Shaping a nanobody against a helical face of a PadR protein

A helical surface that mixes oily side chains with charged ones poses a double problem: a binder must cover the nonpolar groups without cutting the charges off from water or from a partner. The site here is such a surface, with leucines and aromatic rings lying among lysines and acidic residues. It belongs to a transcription regulator PadR N-terminal domain-containing protein from an unclassified Roseburia. Nothing has been assayed, so all structures and effects on binding are a model's predictions.

The target sequence is: MSNQDTFKKGSVELLVLALLQESNLYGYQISQLVKERSGNILTIPEGSMYPTLYRLEDKGYISGEKRKIGKRLTRVYYHLEPAGKDYLKELLDSFYTVNKAIERVLNYDAAEQCKNAEGDSNE

The starting nanobody, numbered sequentially along its 123 residues, is: QVQLQESGGGLVQAGGSLRLSCTTSGLTSSIKAFSWFRQAPGEEREFVGAITTIAGYTDYADSVKGRFTISRDNAKNTFYLQMNSLKTEDTAVYYCAASRGIYIGLESYYDYWGQGTQVTVSS

This is the structural model for those sequences.
């Protein structure tokens, strides 16, 4: 089971929008940055990358601009729209909320709770 | 290394306003979150709020929500805590902090700390 199988749609959107906050990027650059920055652990499959970009653009969160790269090569550079920055904040809020909850579960100190339940010693 | 220095502390009447500044220097490109903490005498240091470098997402302790606002001025390498509708229970030494990680609510997430600035709210 690859790590990509657990990579949720909302996580892809979060990473894409966060990278576009840093600079304007074309699709291949976004894919490579995710791979490189994750230490090759995360890969956004091509089957997920372009539909994700199209969906974000359709919702007005990003905009694409065709540019010629000095030769006959044409690339679509995406940039983050104001609505996309607002959506990125929503995605970050969800990320922090869920991770705080997970940390509370994982950091639960049963020994400390048993000590408290048996009656606290006075300071 | 990142260095932090608070300024703007002082005496203010209840209901008043005060703005704290935290000037940052050093290798700040690695910082993912900036935060304010505070410590009243005899109490543990508590989270006040944070701002992330990604999207400027902010989060606050429940006790200050709606009264305090964190902002950044990247050009001045400074972040701020705007404190409005101050209460006597806001009296504390305020610390600014910075983290190389994206987690924001706990003291242990923060790698770099300022020396603190006293805020005293009189009735």
């Amino acid at each position: 089971m690859s790590n990509q199988d657990t990579f949720k749609k909302g996580s892809v959107e979060l990473l894409v929008l966060a990278l576009l906050q840093e600079s304007n990027l074309y699709g291949y650059q976004i894919s490579q940055l995710v791979k490189e920055r994750s230490g090759n652990i995360l890969t956004i499959p091509e089957g997920s990358m372009y539909p994700t970009l199209y969906r974000l653009e359709d919702k007005g969160y990003i905009s694409g601009e065709k540019r010629k790269i000095g030769k006959r090569l044409t690339r679509v550079y995406y940039h983050l729209e104001p609505a996309g920055k607002d959506y990125l904040k929503e995605l970050l809020d969800s990320f922090y909320t869920v991770n705080k909850a997970i940390e509370r579960v994982l950091n639960y100190d049963a020994a400390e709770q048993c000590k408290n339940a048996e009656g606290d010693s006075n300071e | 290394q990142v260095q932090l220095q608070e300024s703007g502390g002082g005496l203010v009447q209840a209901g008043g306003s005060l703005r704290l500044s935290c000037t940052t220097s050093g290798l700040t490109s690695s910082i993912k979150a900036f935060s304010w903490f505070r410590q009243a005498p005899g109490e543990e240091r508590e989270f006040v709020g944070a701002i992330t470098t990604i999207a400027g997402y902010t989060d606050y302790a429940d006790s200050v929500k709606g009264r305090f606002t964190i902002s950044r001025d990247n050009a001045k390498n400074t972040f701020y805590l705007q404190m409005n509708s101050l209460k006597t229970e806001d009296t504390a030494v305020y610390y600014c902090a910075a983290s190389r990680g994206i987690y924001i609510g706990l003291e242990s997430y923060y790698d770099y700390w300022g020396q603190g600035t006293q805020v005293t709210v009189s009735s």

The binder initially engages through two loops. In CDR2, its T52, I54, A55 and Y57 meet a patch formed by the target's A18, Q21, L88, L92, D93 and Y96, while its D59 pairs with the target's K100. In CDR3, its I102, Y103 and I104 cover the target's F95, Y96 and N99, and its Y109 hydrogen bonds to the target's E103. Each variant is made from, and compared with, the best design so far, called the template.

The first variant changes A to E at position 55. This alanine rests against the target's L88, and its backbone hydrogen bonds to the target's Q21. If the binder undergoes this mutation, the complex is predicted to form much less readily. No reliable pose emerges, so the cause can only be inferred: a long, charged side chain may fit poorly in a spot suited to a methyl group. The template keeps A55.

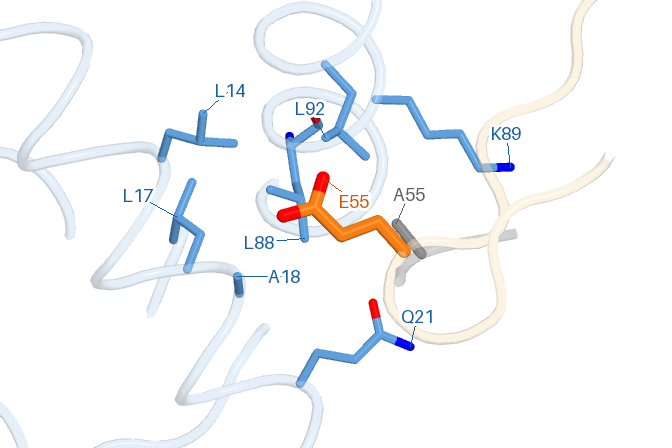
A to E at position 55 is laid onto the template's pose near the target's A18, Q21, L88 and L92, with the old side chain gray, the new one orange and target residues blue. Only one of the repeated predictions is pictured each time, with dashes for its possible hydrogen bonds; some don't hold up in repeat predictions, and the text doesn't count them.

The next variant combines A to L at position 55 with D to W at position 59, replacing both the alanine beside the target's L88 and the aspartate paired with its K100. If you make these mutations, predicted binding falls sharply, and the template stands. The model cannot place this binder with confidence. Crowding by leucine and loss of the salt bridge are both plausible, but their effects cannot be separated.

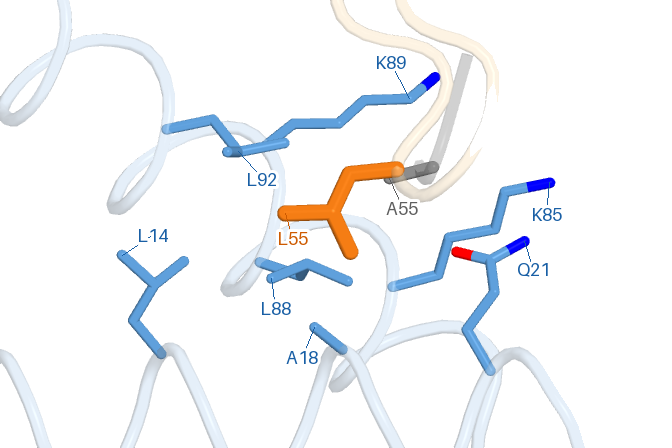
A to L at position 55 is overlaid on the template's pose, among the target's Q21, K85, L88 and L92.

In CDR3, I to Y at position 104 replaces a side chain that lies against the target's Y96. Calculations indicate that the mutation strongly disfavors complex formation, and it is not kept. They yield no trustworthy structure. Perhaps the loop, as it sits in this template, cannot accommodate the larger ring.

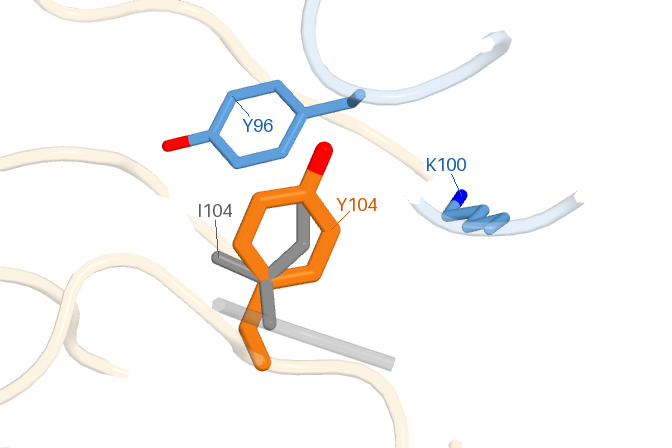
I to Y at position 104 is laid onto the template's pose beside the target's Y96 and K100.

The binder's T52 also leans on the target's Y96. With T to V at position 52, the variant likely ranks above the template in predicted binding. Valine keeps that contact, and the binder's A55 gains one with the target's K85. The mutation trades a hydroxyl for a methyl while preserving the branched shape, which probably suits the neighboring aromatic ring. This variant becomes the template.

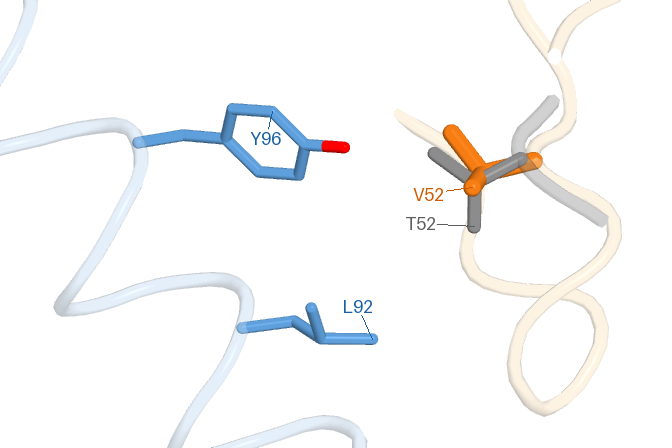
T to V at position 52 is shown with the target's L92 and Y96.

The binder's A55 now touches the target's K85, L88 and K89 and retains its backbone bond to Q21. If the binder undergoes A to G at position 55, the complex is expected to form far less readily. No dependable pose is found. Glycine cannot crowd anything, so the result suggests that alanine's methyl does useful work, either filling space or restraining the loop. Alanine stays.

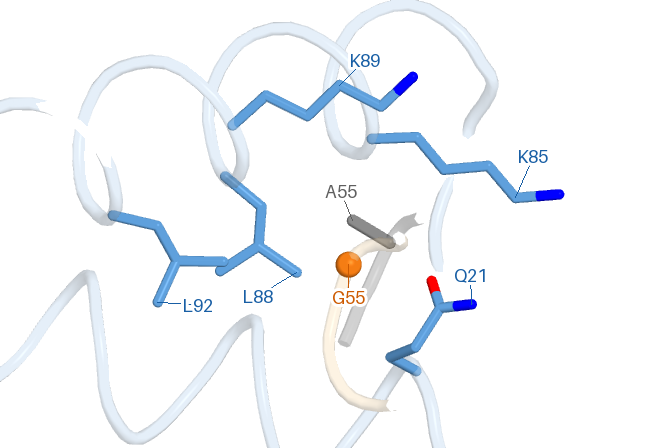
A to G at position 55 is shown among the target's Q21, K85, L88 and K89.

Next door, the binder's I54 lies on the target's L88 and L92 in the current template. If you change I to L at position 54, predicted binding stays about where it is. Leucine keeps both contacts and reaches the target's A18, while the backbone of the binder's T53 gains a hydrogen bond to the target's Q21. The two isomers seem to serve this oily patch equally well, and the added contacts bring no clear benefit. The template retains I54.

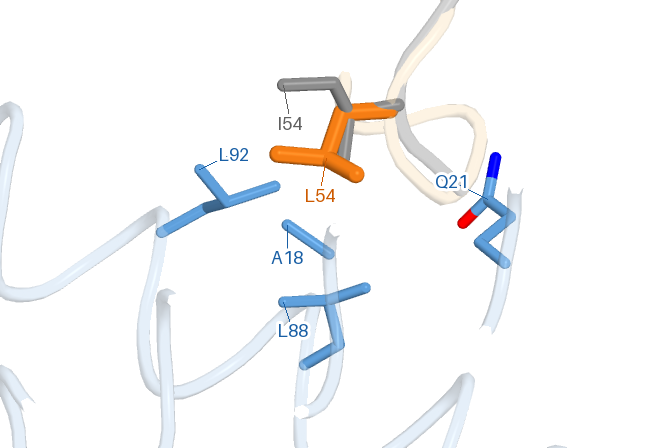
I to L at position 54 is shown with the target's A18, Q21, L88 and L92.

Another variant changes G to D at both positions 56 and 105. The binder's G56 only grazes the target's K89, and its G105 has no lasting contact. Calculations indicate that the pair favors complex formation. D56 forms a salt bridge with the target's K85, and D105 forms one with its K100. Elsewhere, the binder's T53 gains a backbone bond to the target's Q21, while its I104 loosens from the target's Y96 and its Y109 loses the bond to E103. Complementary charge probably outweighs these losses, though neither aspartate can be credited alone. Both enter the template.

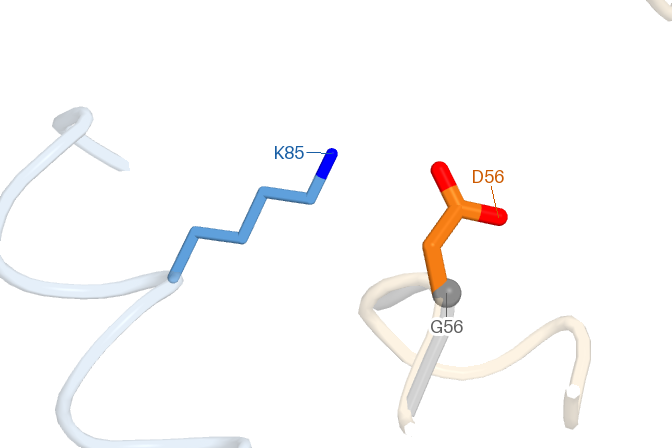
G to D at position 56 is shown with the target's K85.

I to H at position 54 comes together with I to W at position 102. The first isoleucine covers the target's L88 and L92; the second sits against its F95 and makes a backbone hydrogen bond to its Y96. With these mutations, the binder is predicted to rank far below the template, which is retained. The model settles on no convincing pose. Histidine may be too polar for the leucine patch, tryptophan may be too bulky, or both.

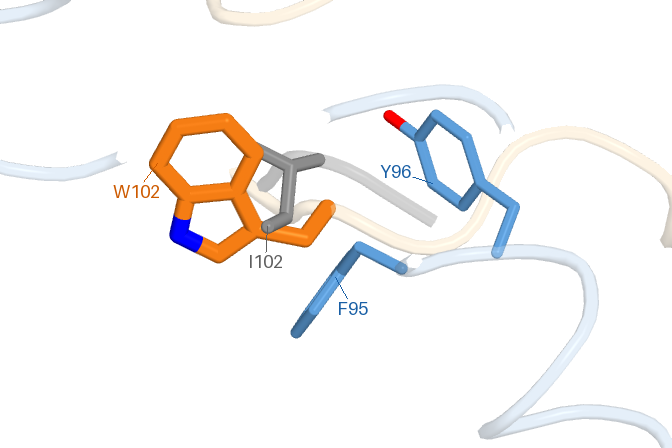
I to W at position 102 is overlaid on the template's pose beside the target's F95 and Y96.

The following variant pairs T to F at position 53 with I to Y at position 102. The binder's T53 bonds through its backbone to the target's Q21, and its I102 engages the target's F95 and Y96. If the binder undergoes both mutations, the modelled complex forms much less readily. F53 makes no steady contact, and Y102 keeps the backbone bond to Y96 but leaves F95. These losses likely matter more than the packing regained by the binder's I54 on the target's A18 and its I104 on Y96. Neither mutation is kept.

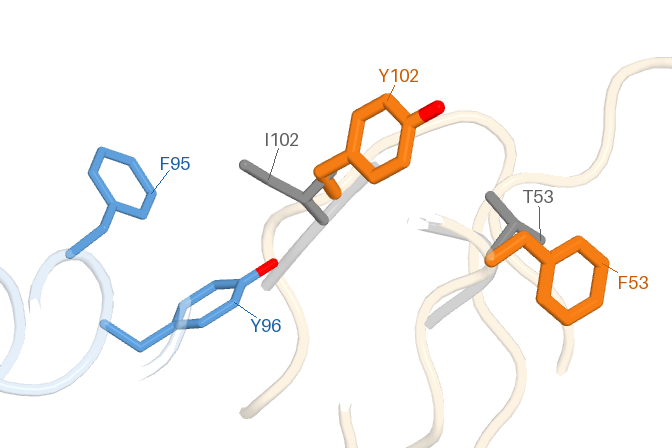
I to Y at position 102 and T to F at position 53 are shown with the target's F95 and Y96.

A to R at position 55 replaces the small residue lodged among the target's Q21, K85, L88 and K89. If you make this mutation, computed binding drops steeply, leaving the template unchanged. There is no reliable pose to inspect. Since glutamate also fares badly here, size is a likelier explanation than the sign of the charge.

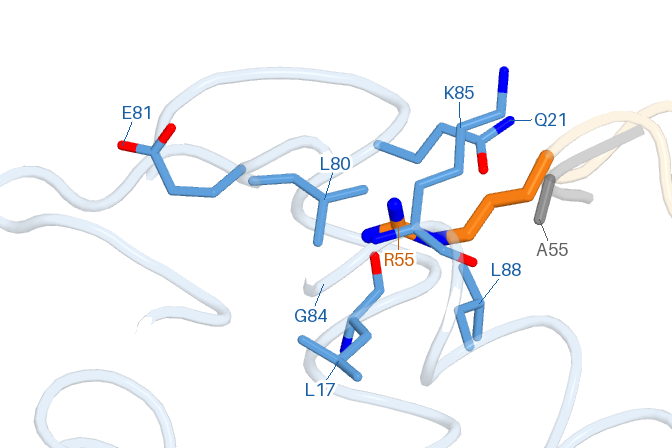
A to R at position 55 is laid onto the template's pose near the target's L17, Q21, E81, K85 and L88.

A to W at position 55 is then combined with I to L at position 102, altering the residues that meet the target's L88 and F95, respectively. Calculations indicate that the combination strongly disfavors complex formation, and it is set aside. No credible binding arrangement results. Earlier variants at position 55 cast suspicion on tryptophan, but the effect of leucine at 102 remains unknown.

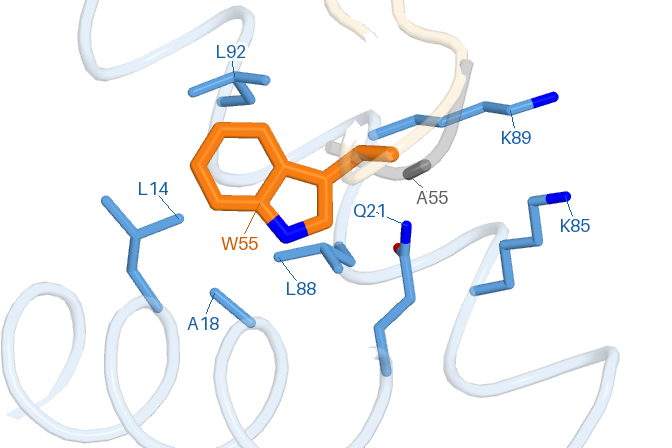
A to W at position 55 is overlaid on the template's pose, among the target's A18, Q21, L88 and L92.

I to Y at position 104 now recurs, in a template whose isoleucine only brushes the target's Y96. With this mutation, the binder is predicted to rank above the template. Tyrosine settles against Y96, plausibly because its broad ring spans a gap that isoleucine leaves. Packing against the target's K85 also passes from the binder's A55 to its D56. The same mutation was strongly disfavored before V52, D56 and D105 were present, so its value depends on its background. The adjacent D105 may reposition the loop, although no variant isolates that effect. Y104 joins the template.

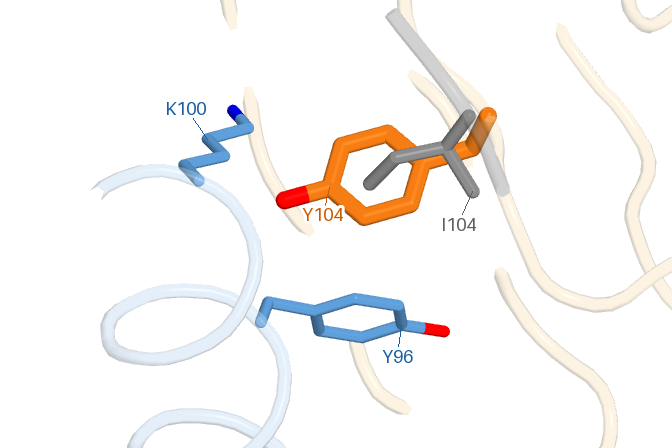
I to Y at position 104 is shown with the target's Y96 and K100.

The binder's Y57 lies across the target's L92, D93 and Y96 and hydrogen bonds to D93. If the binder undergoes Y to W at position 57, the complex is predicted to form about as readily. Tryptophan keeps the packing and extends it to the target's K89, but gives up the hydrogen bond. Gain and loss appear to cancel, and tyrosine stays.

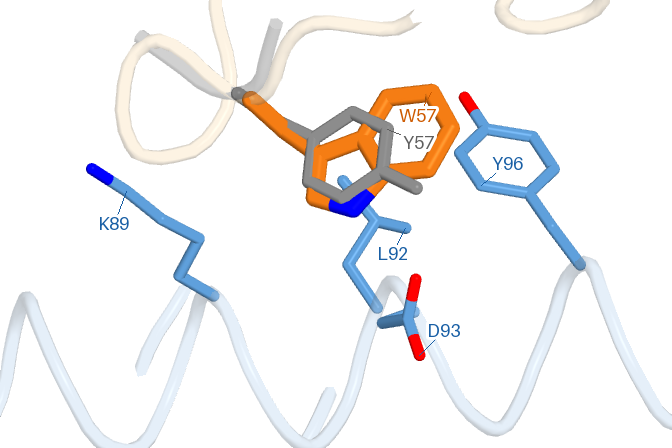
Y to W at position 57 is shown with the target's K89, L92, D93 and Y96.

A to T at position 55 alters the residue that now rests on the target's L88 and K89 and bonds to its Q21. If you make this mutation, expected binding goes down greatly, so alanine is retained. The model offers no assured pose. Even a modest branched side chain apparently exceeds the available room or disturbs the loop's shape.

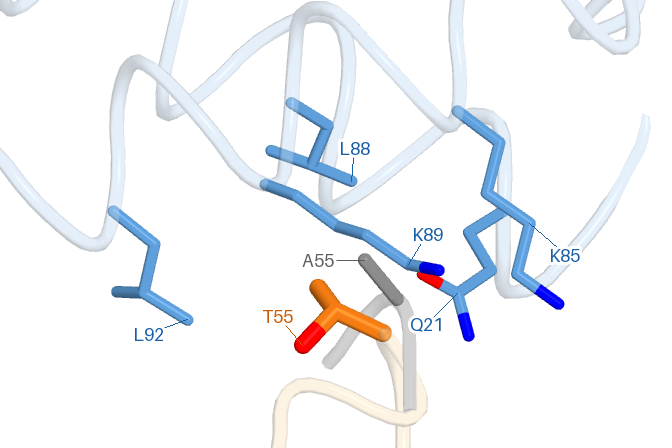
A to T at position 55 is laid onto the template's pose near the target's Q21, K85, L88 and K89.

F to Y at position 34, in CDR1, accompanies Y to W at position 57. The binder's F34 has no persistent target contact, whereas its Y57 covers the target's L92, D93 and Y96. Calculations indicate that the pair is roughly neutral toward complex formation, and the template stands. Y34 stays out of the interface, W57 again exchanges the bond to D93 for contact with the target's K89, and the binder's D56 loses its packing on the target's K85. The outcome matches that of W57 alone, suggesting that the added hydroxyl matters little.

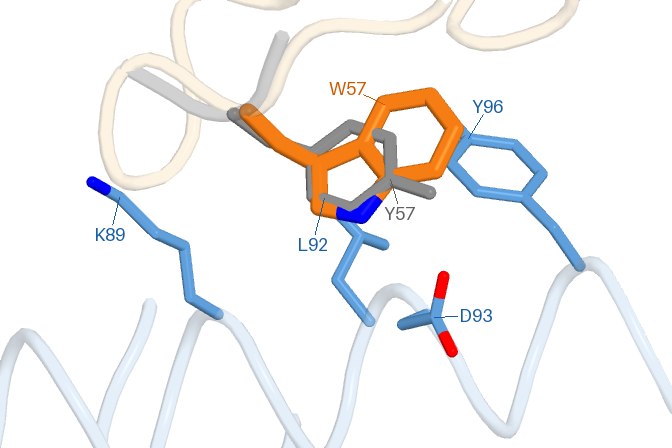
Y to W at position 57 appears beside the target's K89, L92, D93 and Y96.

Within CDR2, V to M at position 52 comes with T to L at position 53. In this template, the valine lightly touches the target's L92 and Y96, and the threonine's backbone bonds to its Q21. With both mutations, the variant likely ranks below the template in predicted binding and is not kept. M52 only skims Y96, L53 grazes Q21 without the hydrogen bond, and the binder's D56 no longer packs against the target's K85. The longer side chains may displace the loop, which would explain how a side-chain change breaks a backbone bond.

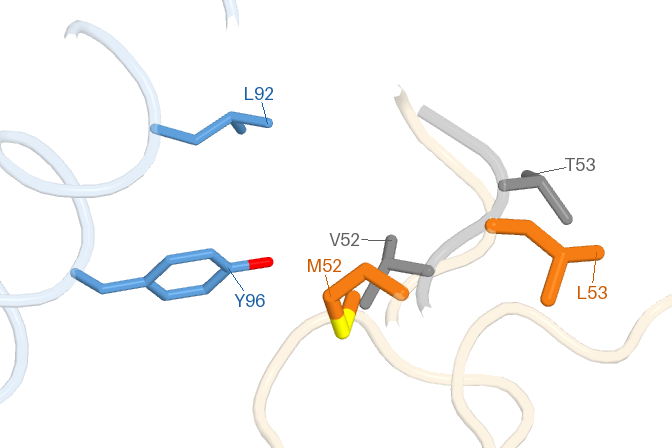
V to M at position 52 and T to L at position 53 are shown with the target's L92 and Y96.

S to G at position 30 is paired with Y to W at position 57. The serine, in CDR1, makes no stable target contact, while the tyrosine lies on the target's L92, D93 and Y96. If you make these mutations, predicted binding is essentially unchanged, and neither is adopted. G30 also makes no steady contact. As before, W57 reaches the target's K89 but lacks the bond to D93, and the binder's D56 loses its packing on the target's K85. Glycine seems to add nothing to that even trade.

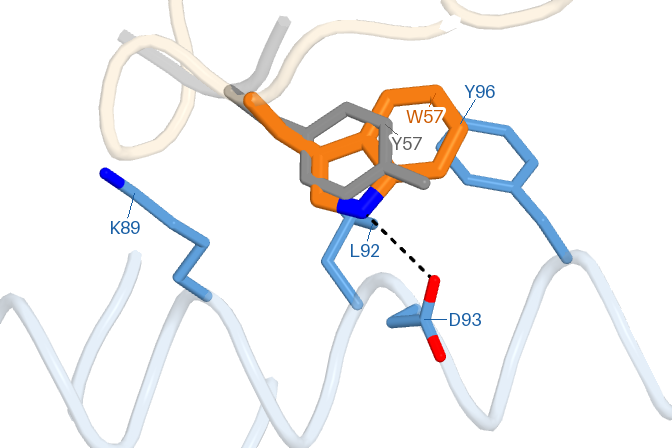
Y to W at position 57 is drawn with the target's K89, L92, D93 and Y96.

The best design overall carries T to V at position 52, G to D at positions 56 and 105, and I to Y at position 104. It is predicted to bind far better than the starting nanobody, and its interface is modelled with confidence.

Its sequence is: QVQLQESGGGLVQAGGSLRLSCTTSGLTSSIKAFSWFRQAPGEEREFVGAIVTIADYTDYADSVKGRFTISRDNAKNTFYLQMNSLKTEDTAVYYCAASRGIYYDLESYYDYWGQGTQVTVSS

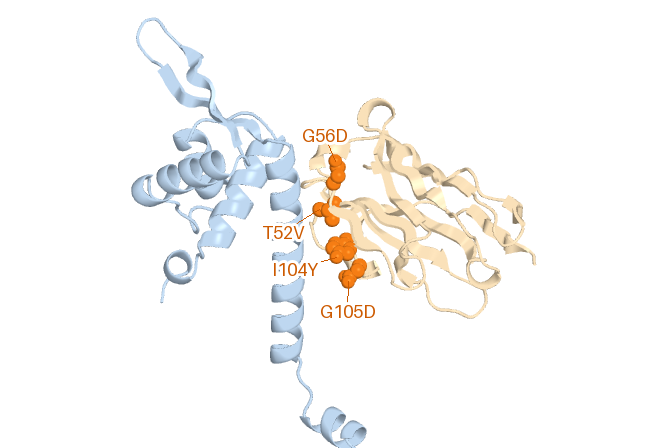
The whole final complex is shown with the target pale blue, the binder pale orange and the side chains that differ from the start as orange spheres.

For this target, the predictions favor a closely fitted nonpolar center flanked by acidic residues. In the binder's CDR2, they favor compact V52 and T53, isoleucine or leucine at 54 over the target's L88 and L92, and tyrosine or tryptophan at 57. Above all, they favor alanine at 55, whose backbone joins that of T53 in bonding to the target's Q21. In CDR3, they favor I102 and Y103 over the target's F95 and Y96. Aspartates at binder positions 56 and 105 together complement the target's K85 and K100, and tyrosine at 104 helps in the background containing these aspartates and V52.

The predictions argue against either enlarging or removing the side chain at binder position 55. They also disfavor every variant that replaces the binder's T53 or I102, though each of those carries a second mutation that may share the blame.